Client: The target is a bacterial DUF2958 domain-containing protein: MKMMTKELVSAFAKQGDTDGKGEEKTQVLAHFFTGSWDWWATEYDPKDRVFFGLVKGFEVELGSFSLDELEQNSCNVKPFGGVERDLYWQPKSLAEVRRSINGNGR

The starting nanobody, numbered sequentially along its chain, is: DVQLVESGGGLVQAGGSLRLSCAASGFTISDSDTYWGRQAPGKGREWVSGIRARGGGTAYASSVKGRFTISRDNAKNTLYLQMNNLKPEDTALYYCVKQDIDYSPSEGSLRFKDYWGQGTQVTVSS

Co-folded model of the target and the binder:
């Protein structure tokens, strides 16, 4: 399972910097998960190989997360508990993702 | 503090069955990925079977698939391993493991840590 694809790199480049766009207009282009953890990516810097997006673990917070770290802990290299990329992800706004967490986090 | 206490091991003849238990404290077992590992005498540790947080998806090593069943009881905060059709090569110290993730959003740093129990011995005689 690949954590990044040519199609995703192009999609992130097209959206670019989301600062100032607001969460209703900011698209979540990829979703990564393992266990109760979720990473929803809105930006990707190909030079540093770092995402920005929404991270749900013990808290729900915006932050950076490394593609290299996801790959090093992916289901390709760990027999259990590895990170997977959501292959059925349909792009939706960051605001929509937050609403689904609040509706599903009960 | 996180504690994992295994029980249910013992001596059993080949073809027999055992049920291992892992009592968890210091965390809610359904909030973490947990798994059983084992270490045979003179060998390294290997994973056996895991169960994911929340949705409860399971995975098995090929050597035990179809013979072992992992489960959990959230009300008792306990992980189980039902072991059927045991073979001498299943002889090992069995231990349960809590996977932990340490995340720093400003640094983008992910660290996967495991907490290990002390283990319970399973010995399968031929």
């Amino acid at each position: 399972m690949k954590m990044m694809t040519k199609e995703l790199v192009s999609a992130f480049a097209k959206q670019g910097d989301t600062d100032g766009k607001g969460e209703e207009k900011t698209q979540v282009l990829a979703h990564f998960f393992t266990g109760s953890w979720d990473w929803w990516a809105t930006e990707y810097d190909p030079k540093d190989r770092v995402f920005f997006g929404l991270v749900k673990g013990f808290e729900v917070e915006l932050g950076s997360f490394s593609l290299d770290e996801l790959e090093q802990n992916s289901c390709n290299v760990k027999p259990f508990g590895g990170v997977e990329r959501d292959l059925y992800w349909q792009p939706k706004s960051l605001a929509e993702v937050r609403r689904s967490i609040n509706g599903n986090g009960r | 503090d996180v504690q994992l206490v295994e029980s249910g091991g013992g001596l059993v003849q080949a073809g027999g069955s055992l049920r291992l238990s892992c009592a968890a404290s210091g965390f809610t077992i359904s909030d973490s990925d947990t798994y059983w590992g084992r270490q045979a005498p003179g060998k390294g540790r290997e994973w056996v079977s895991g169960i994911r947080a929340r949705g409860g998806g399971t995975a098995y090593a090929s050597s035990v698939k179809g013979r072992f069943t992992i489960s959990r009881d959230n009300a008792k905060n306990t992980l189980y391993l039902q072991m059927n059709n045991l073979k001498p090569e299943d002889t090992a110290l069995y231990y349960c493991v809590k996977q932990d993730i340490d995340y720093s959003p400003s640094e983008g740093s992910l660290r996967f840590k495991d907490y290990w129990g002390q283990g319970t011995q399973v010995t399968v005689s031929s």

Consultant: All structures and outcomes here come from computed predictions rather than measurements.

Client: The first mutant changes the binder's CDR3 loop, where Q99 hydrogen-bonds to the backbone of target G81 and F112 rests against target T34, N73 and V83. Weaker or stronger: the binder with Q99T and F112I?

Consultant: Stronger, by prediction, so this becomes the parent sequence. T99 only grazes the target, while I112 lies against target N73 and K78, with a backbone hydrogen bond to N73. The smaller side chains may let the loop settle better, but neither substitution can be credited alone.

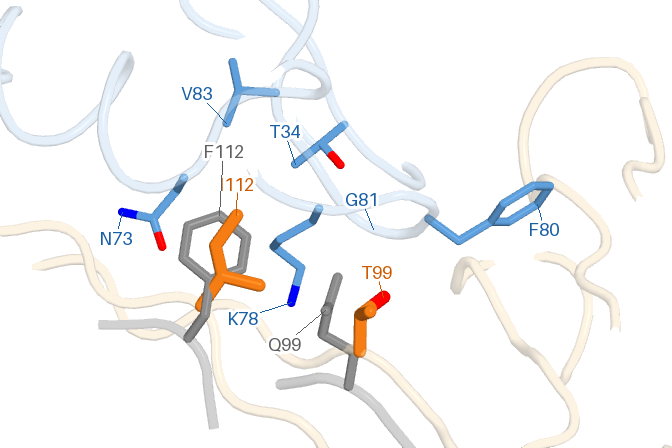
F112I and Q99T, with old side chains gray, new ones orange, and target residues, including N73, K78 and G81, blue. Dashes in these pictures mark polar contacts in a single prediction; the description keeps to bonds found in a majority of the models.

Client: In this parent sequence, D33 in CDR1 contacts target G81, and A59 in CDR2 contacts target F80. What's the likely effect of D33S with A59S?

Consultant: Likely a large loss in binding, so neither is kept. The mutant cannot be placed on the target with confidence, leaving no contacts to explain the loss.

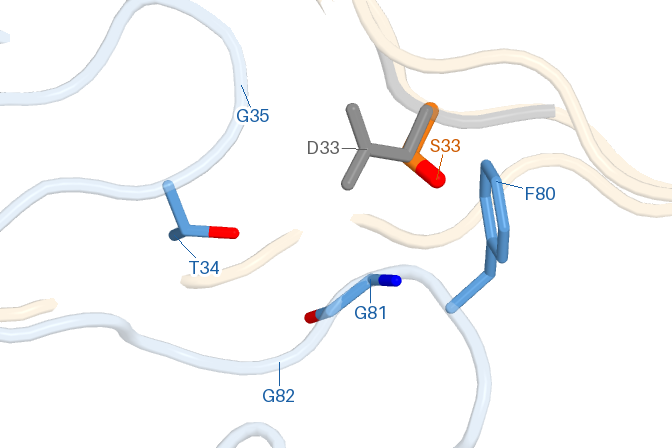
D33S, overlaid on the parent's pose, near target G35, F80 and G81.

Client: G50 in CDR2 just brushes target F80. Is it true, as my colleague thinks, that the G50D mutant binds more poorly than the parent sequence?

Consultant: No, it is predicted to bind more strongly, and G50D is carried forward. D50 makes no consistent target contact, but binder R54 gains a hydrogen bond to the backbone of target G57, and framework Y95 meets target F80. The benefit seems indirect, perhaps through a shift in how the nanobody sits.

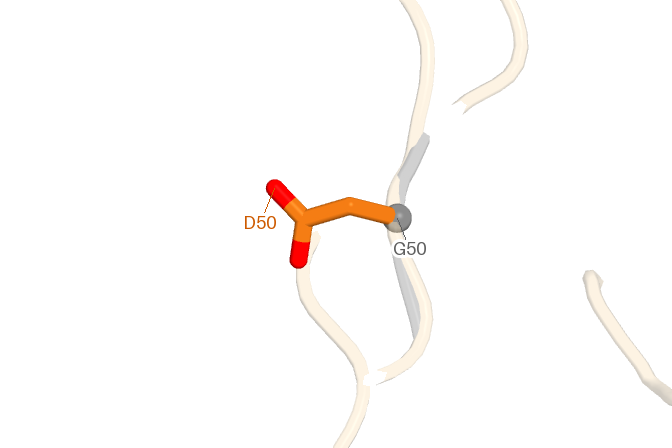
G50D, with the old binder overlaid on the new pose and no target residue close enough to draw.

Client: A53 in CDR2 lightly touches target S36. What's the effect of A53Y on binding?

Consultant: Negative, in the prediction, so A53 stays. Y53 lies against target S36 and F58 and hydrogen-bonds with S36 and G57, while binder R54 gains a bond to the backbone of target F58. These added contacts don't explain the loss.

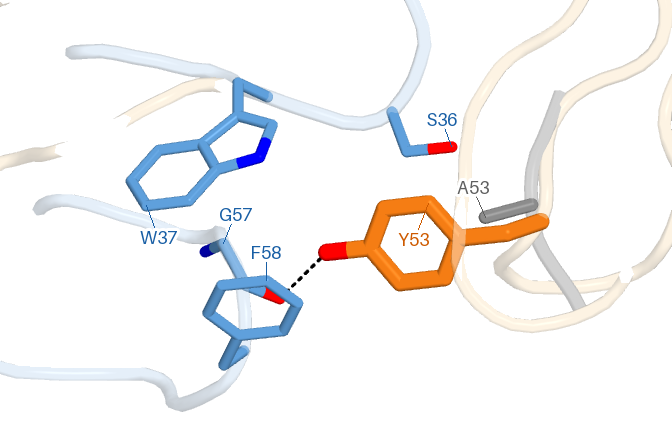
A53Y beside target S36, G57 and F58.

Client: Binder R52 lies against target G35 and S36. Y103 in CDR3 contacts target W37, V55 and S64, and hydrogen-bonds to the S64 backbone. What do R52Q and Y103W do to affinity?

Consultant: They raise the predicted affinity, and both join the parent sequence. Q52 keeps the same neighbours and adds a hydrogen bond to the backbone of target G35. W103 retains the S64 bond and covers target W37, V55, E61 and G63, while binder P105 loses touch with E61. The broader ring may suit this strand surface, although glutamine's new bond could matter as much.

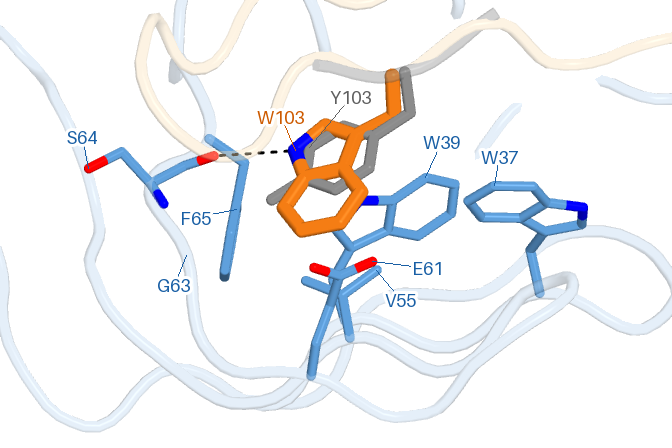
Y103W among target W37, V55, E61, G63 and S64.

Client: S109 in CDR3 skims target E69. Weaker or stronger: the binder with S109L?

Consultant: Weaker, as modelled, so serine remains. L109 also hardly reaches E69. It plausibly leaves a greasy side chain exposed beside a charged residue, with no extra packing in return.

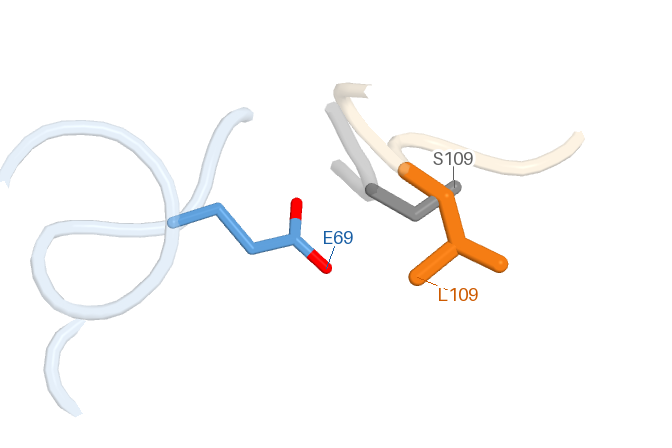
S109L next to target E69.

Client: In CDR3, I101 contacts target W37 and W39. Binder L110 nestles among target W39, E69, L70 and N73, its backbone hydrogen-bonding to E69 and N73. What's the likely effect of I101V with L110I?

Consultant: Likely a gain in binding, and both are adopted. V101 still touches both tryptophans. I110 keeps its backbone bonds and its packing with target W39 and L70, and binder I112 gains a backbone hydrogen bond to target K78. Subtly reshaping these hydrophobic side chains may seat the loop better, but their contributions can't be separated.

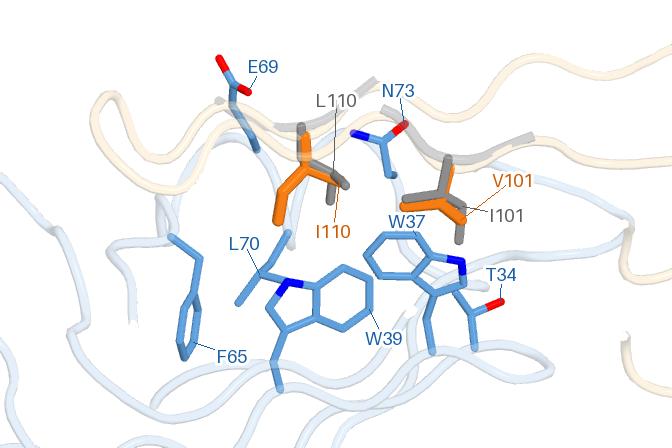
L110I and I101V with target W37, W39, E69, L70 and N73.

Client: Binder D33 now sits against target G35 and S36, hydrogen-bonding to both the backbone and side chain of S36. D114 in CDR3 grazes target K78. Does the mutant with D33N and D114Q bind more poorly than the parent sequence, as my colleague thinks?

Consultant: Yes, predicted binding is far weaker, and both are dropped. N33 keeps only the G35 contact, and binder Q52 loses its hold on target G35 and S36. New bonds from binder Q114 and Y35 to the backbones of target F80 and G81, respectively, don't compensate. Aspartate's charged carboxylate may anchor this target loop. That also fits the D33S mutant, though neither substitution appears alone.

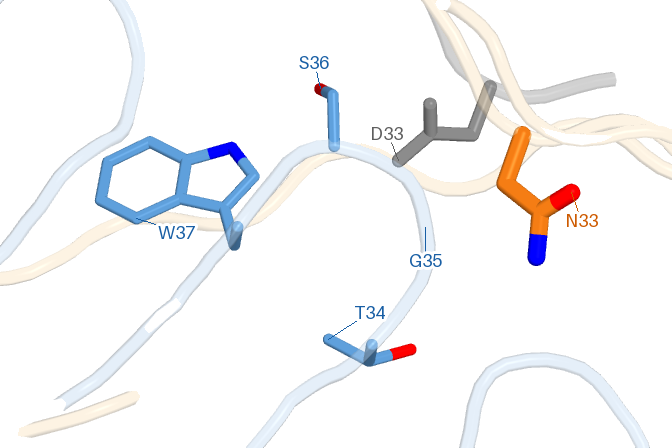
D33N beside target T34, G35, S36 and W37.

Client: G108 in CDR3 forms a backbone-to-backbone hydrogen bond with target S66, and binder I110 rests on target W39 and L70. What's the effect of G108L with I110S?

Consultant: Negative, with a large predicted loss, so the parent sequence stands. Both new residues make only glancing contact. Their positions' backbone bonds disappear, as do the bonds from binder R54, P105 and I112, although binder R45 and P105 pick up contacts with target P79 and E61. Serine is probably too small and polar for the hydrophobic patch, and replacing glycine may strain the loop.

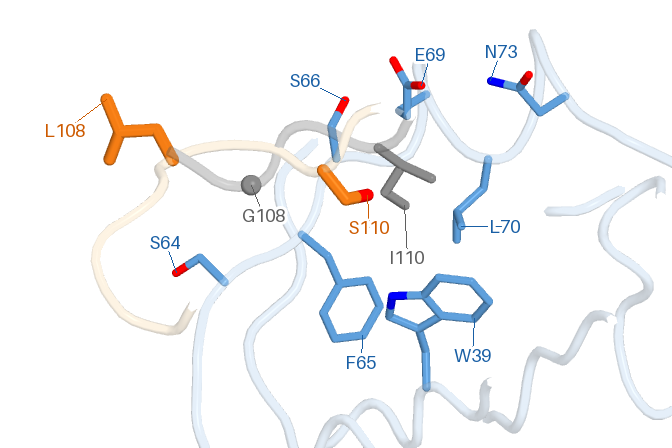
I110S and G108L near target W39, S64, S66 and L70.

Client: Binder W103 spans target W37, V55, E61 and G63, while I110 sits on target W39 and L70. What do W103H and I110F do to affinity?

Consultant: They lower the computed affinity sharply, and neither is retained. H103 keeps the bond to target S64 but no longer reaches E61 or G63. F110 still packs but loses its backbone bond to target N73. Binder I112 loses its bond to target K78, while binder R45 meets target P79. Histidine may cover too little surface, and phenylalanine may be bulky enough to displace the neighbouring backbone.

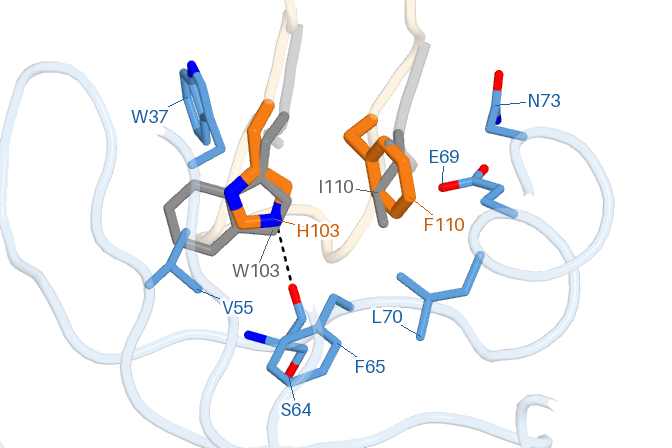
I110F and W103H with target W37, V55, S64, L70 and N73.

Client: Y35 in CDR1 leans on target F80 and G81, and binder S109 brushes target E69. Weaker or stronger: the binder with Y35H and S109T?

Consultant: Neither: predicted binding is about the same, and the parent sequence is unchanged. H35 keeps F80 but gives up G81, while binder T109 and I110 both settle against target E69. These modest changes may each be tolerated, or they may cancel.

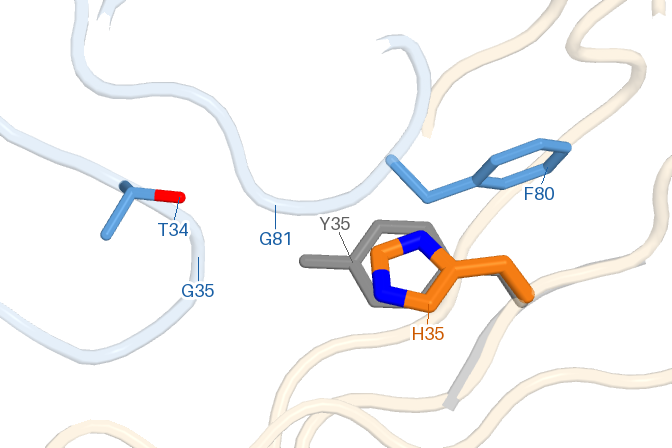
Y35H near target F80 and G81.

Client: Binder G108 bonds to the backbone of target S66, and I110 contacts target W39 and L70 while bonding to E69 and N73. What's the likely effect of G108D with I110F?

Consultant: Likely a loss in binding, so both are left behind. D108 preserves the S66 bond and touches target V50 and S64. F110 adds packing with target F65 and E69 but loses its backbone bonds, and binder P105 and I112 lose theirs too. Both phenylalanine mutants thus trade backbone bonds for packing, which suggests a poor fit, though the partner substitutions may contribute.

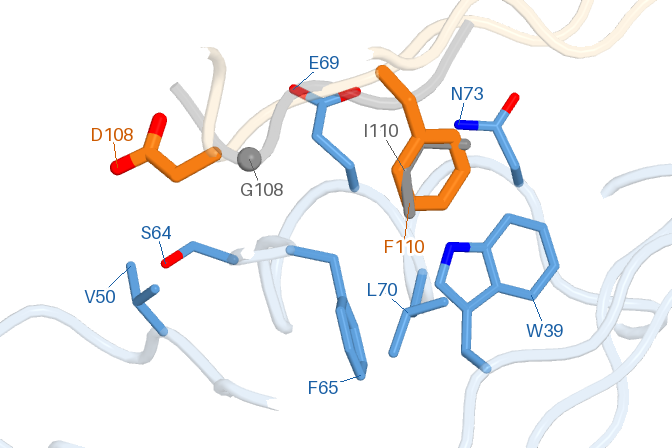
I110F and G108D among target W39, V50, S64, F65 and L70.

Client: Next to binder I110, on its patch of target W39 and L70, binder R111 only skims target N73. My colleague expects I110L with R111K to bind more poorly than the parent sequence. Is that true?

Consultant: No, modelled binding is comparable, and the parent sequence stays. L110 keeps the packing and backbone bonds and also leans on target E69, while K111 remains at the fringe. Both substitutions conserve the side chain's character, which probably explains the tolerance.

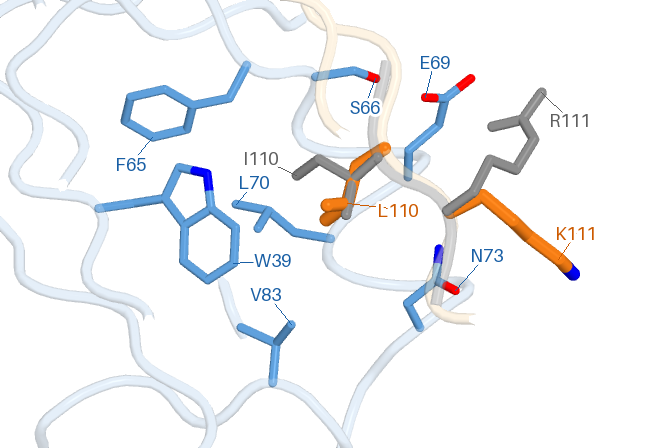
I110L and R111K with target W39, E69, L70 and N73.

Client: Binder Q52 touches target G35 and S36 and bonds to the G35 backbone, and I110 lies on target W39 and L70. What's the effect of Q52T with I110L?

Consultant: Neutral, by prediction, so neither is taken up. T52 keeps the packing but loses the hydrogen bond, and L110 behaves as before. That bond to target G35 therefore seems dispensable, at least in this combination.

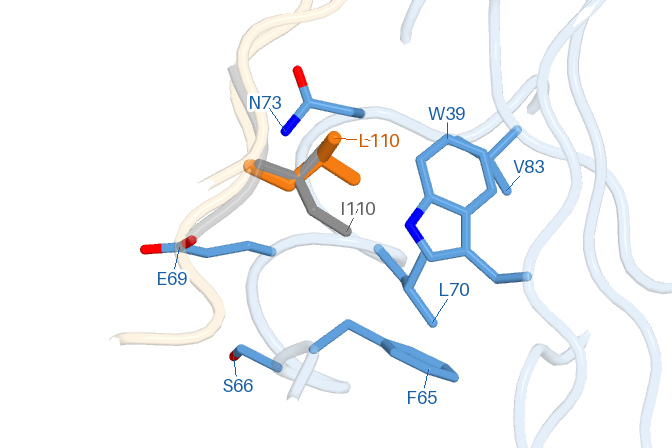
I110L beside target W39, E69, L70 and N73.

Client: The backbone of P105 in CDR3 hydrogen-bonds to that of target S64, and binder S109 grazes target E69. What do P105I and S109R do to affinity?

Consultant: They lower the expected affinity and are discarded. I105 touches target E61 but lacks the S64 bond. R109 lies against target E69, with no salt bridge evident despite their opposite charges. Proline's rigidity may hold the loop in position for backbone pairing, though either substitution could cause the loss.

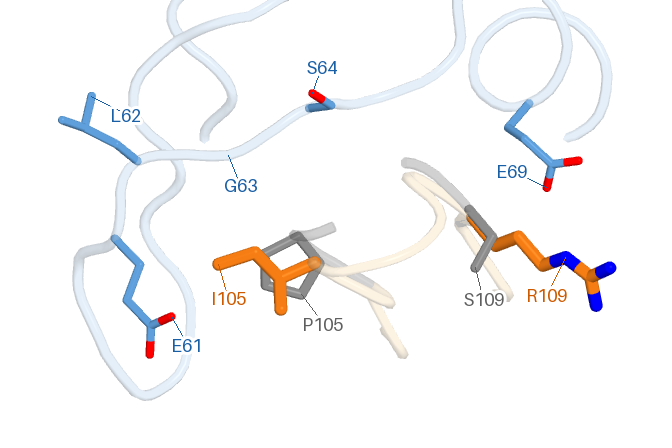
P105I and S109R near target E61, S64 and E69.

Client: V97 in CDR3 contacts target F80, and binder S109 scarcely reaches target E69. Weaker or stronger: the binder with V97H and S109I?

Consultant: Weaker, the predictions say, so the parent sequence holds. H97 still meets F80, I109 remains peripheral, and binder I110 gains contact with target E69, so the contacts offer little explanation. Polar histidine may suit F80 less than valine does, or isoleucine may share leucine's drawback at 109.

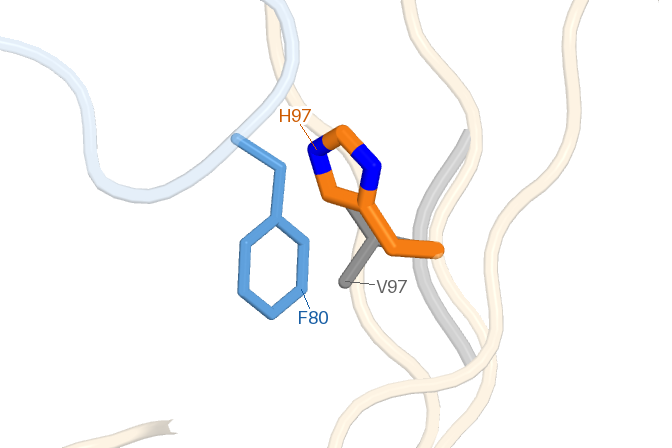
V97H against target F80.

Client: Which design comes out best overall?

Consultant: The one carrying G50D, R52Q, Q99T, I101V, Y103W, L110I and F112I. It is predicted to bind far better than the start, with a confidently modelled interface. Its sequence is: DVQLVESGGGLVQAGGSLRLSCAASGFTISDSDTYWGRQAPGKGREWVSDIQARGGGTAYASSVKGRFTISRDNAKNTLYLQMNNLKPEDTALYYCVKTDVDWSPSEGSIRIKDYWGQGTQVTVSS

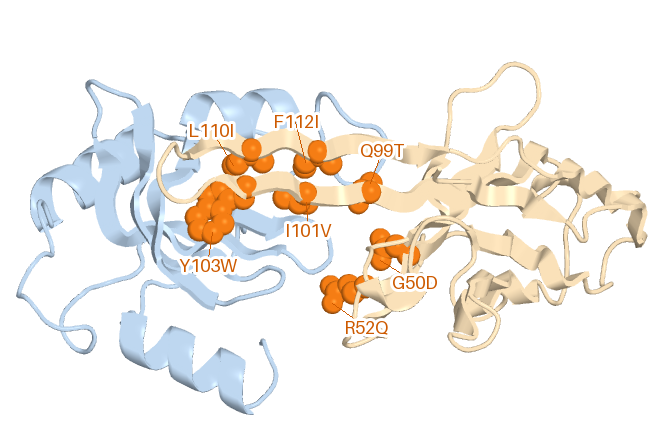
The final complex, with the target pale blue, the binder pale orange, and side chains that differ from the start as orange spheres.

Client: What does this target want from a binder?

Consultant: The predictions favor a CDR3 that combines fitted hydrophobic side chains with backbone hydrogen bonds. That means valine at 101 against target W37 and W39, a broad aromatic at 103 over target W37 and V55, isoleucine or leucine at 110 against target W39 and L70, and isoleucine at 112 beside target N73 and K78. Binder P105 and G108 pair with the backbone of target S64 and S66.

They also favor aspartate at binder 33 facing the target's G35 and S36 loop, with glutamine or threonine at 52 alongside, and aspartate at 50, whose help appears indirect. Binder R54 holds the loop at target G57 and F58, while binder Y35, W47, Y95, V97 and W116 surround target F80 with aromatic and hydrophobic surface.

They disfavor tyrosine at binder 53 and leucine at 109. Less certainly, because these substitutions come in pairs, they disfavor replacing D33, P105 or G108, histidine at 97 or 103, other bulky residues at 109, and serine or phenylalanine at 110. Across these mutants, preserving the backbone bonds of CDR3 looks more valuable than simply adding contacts.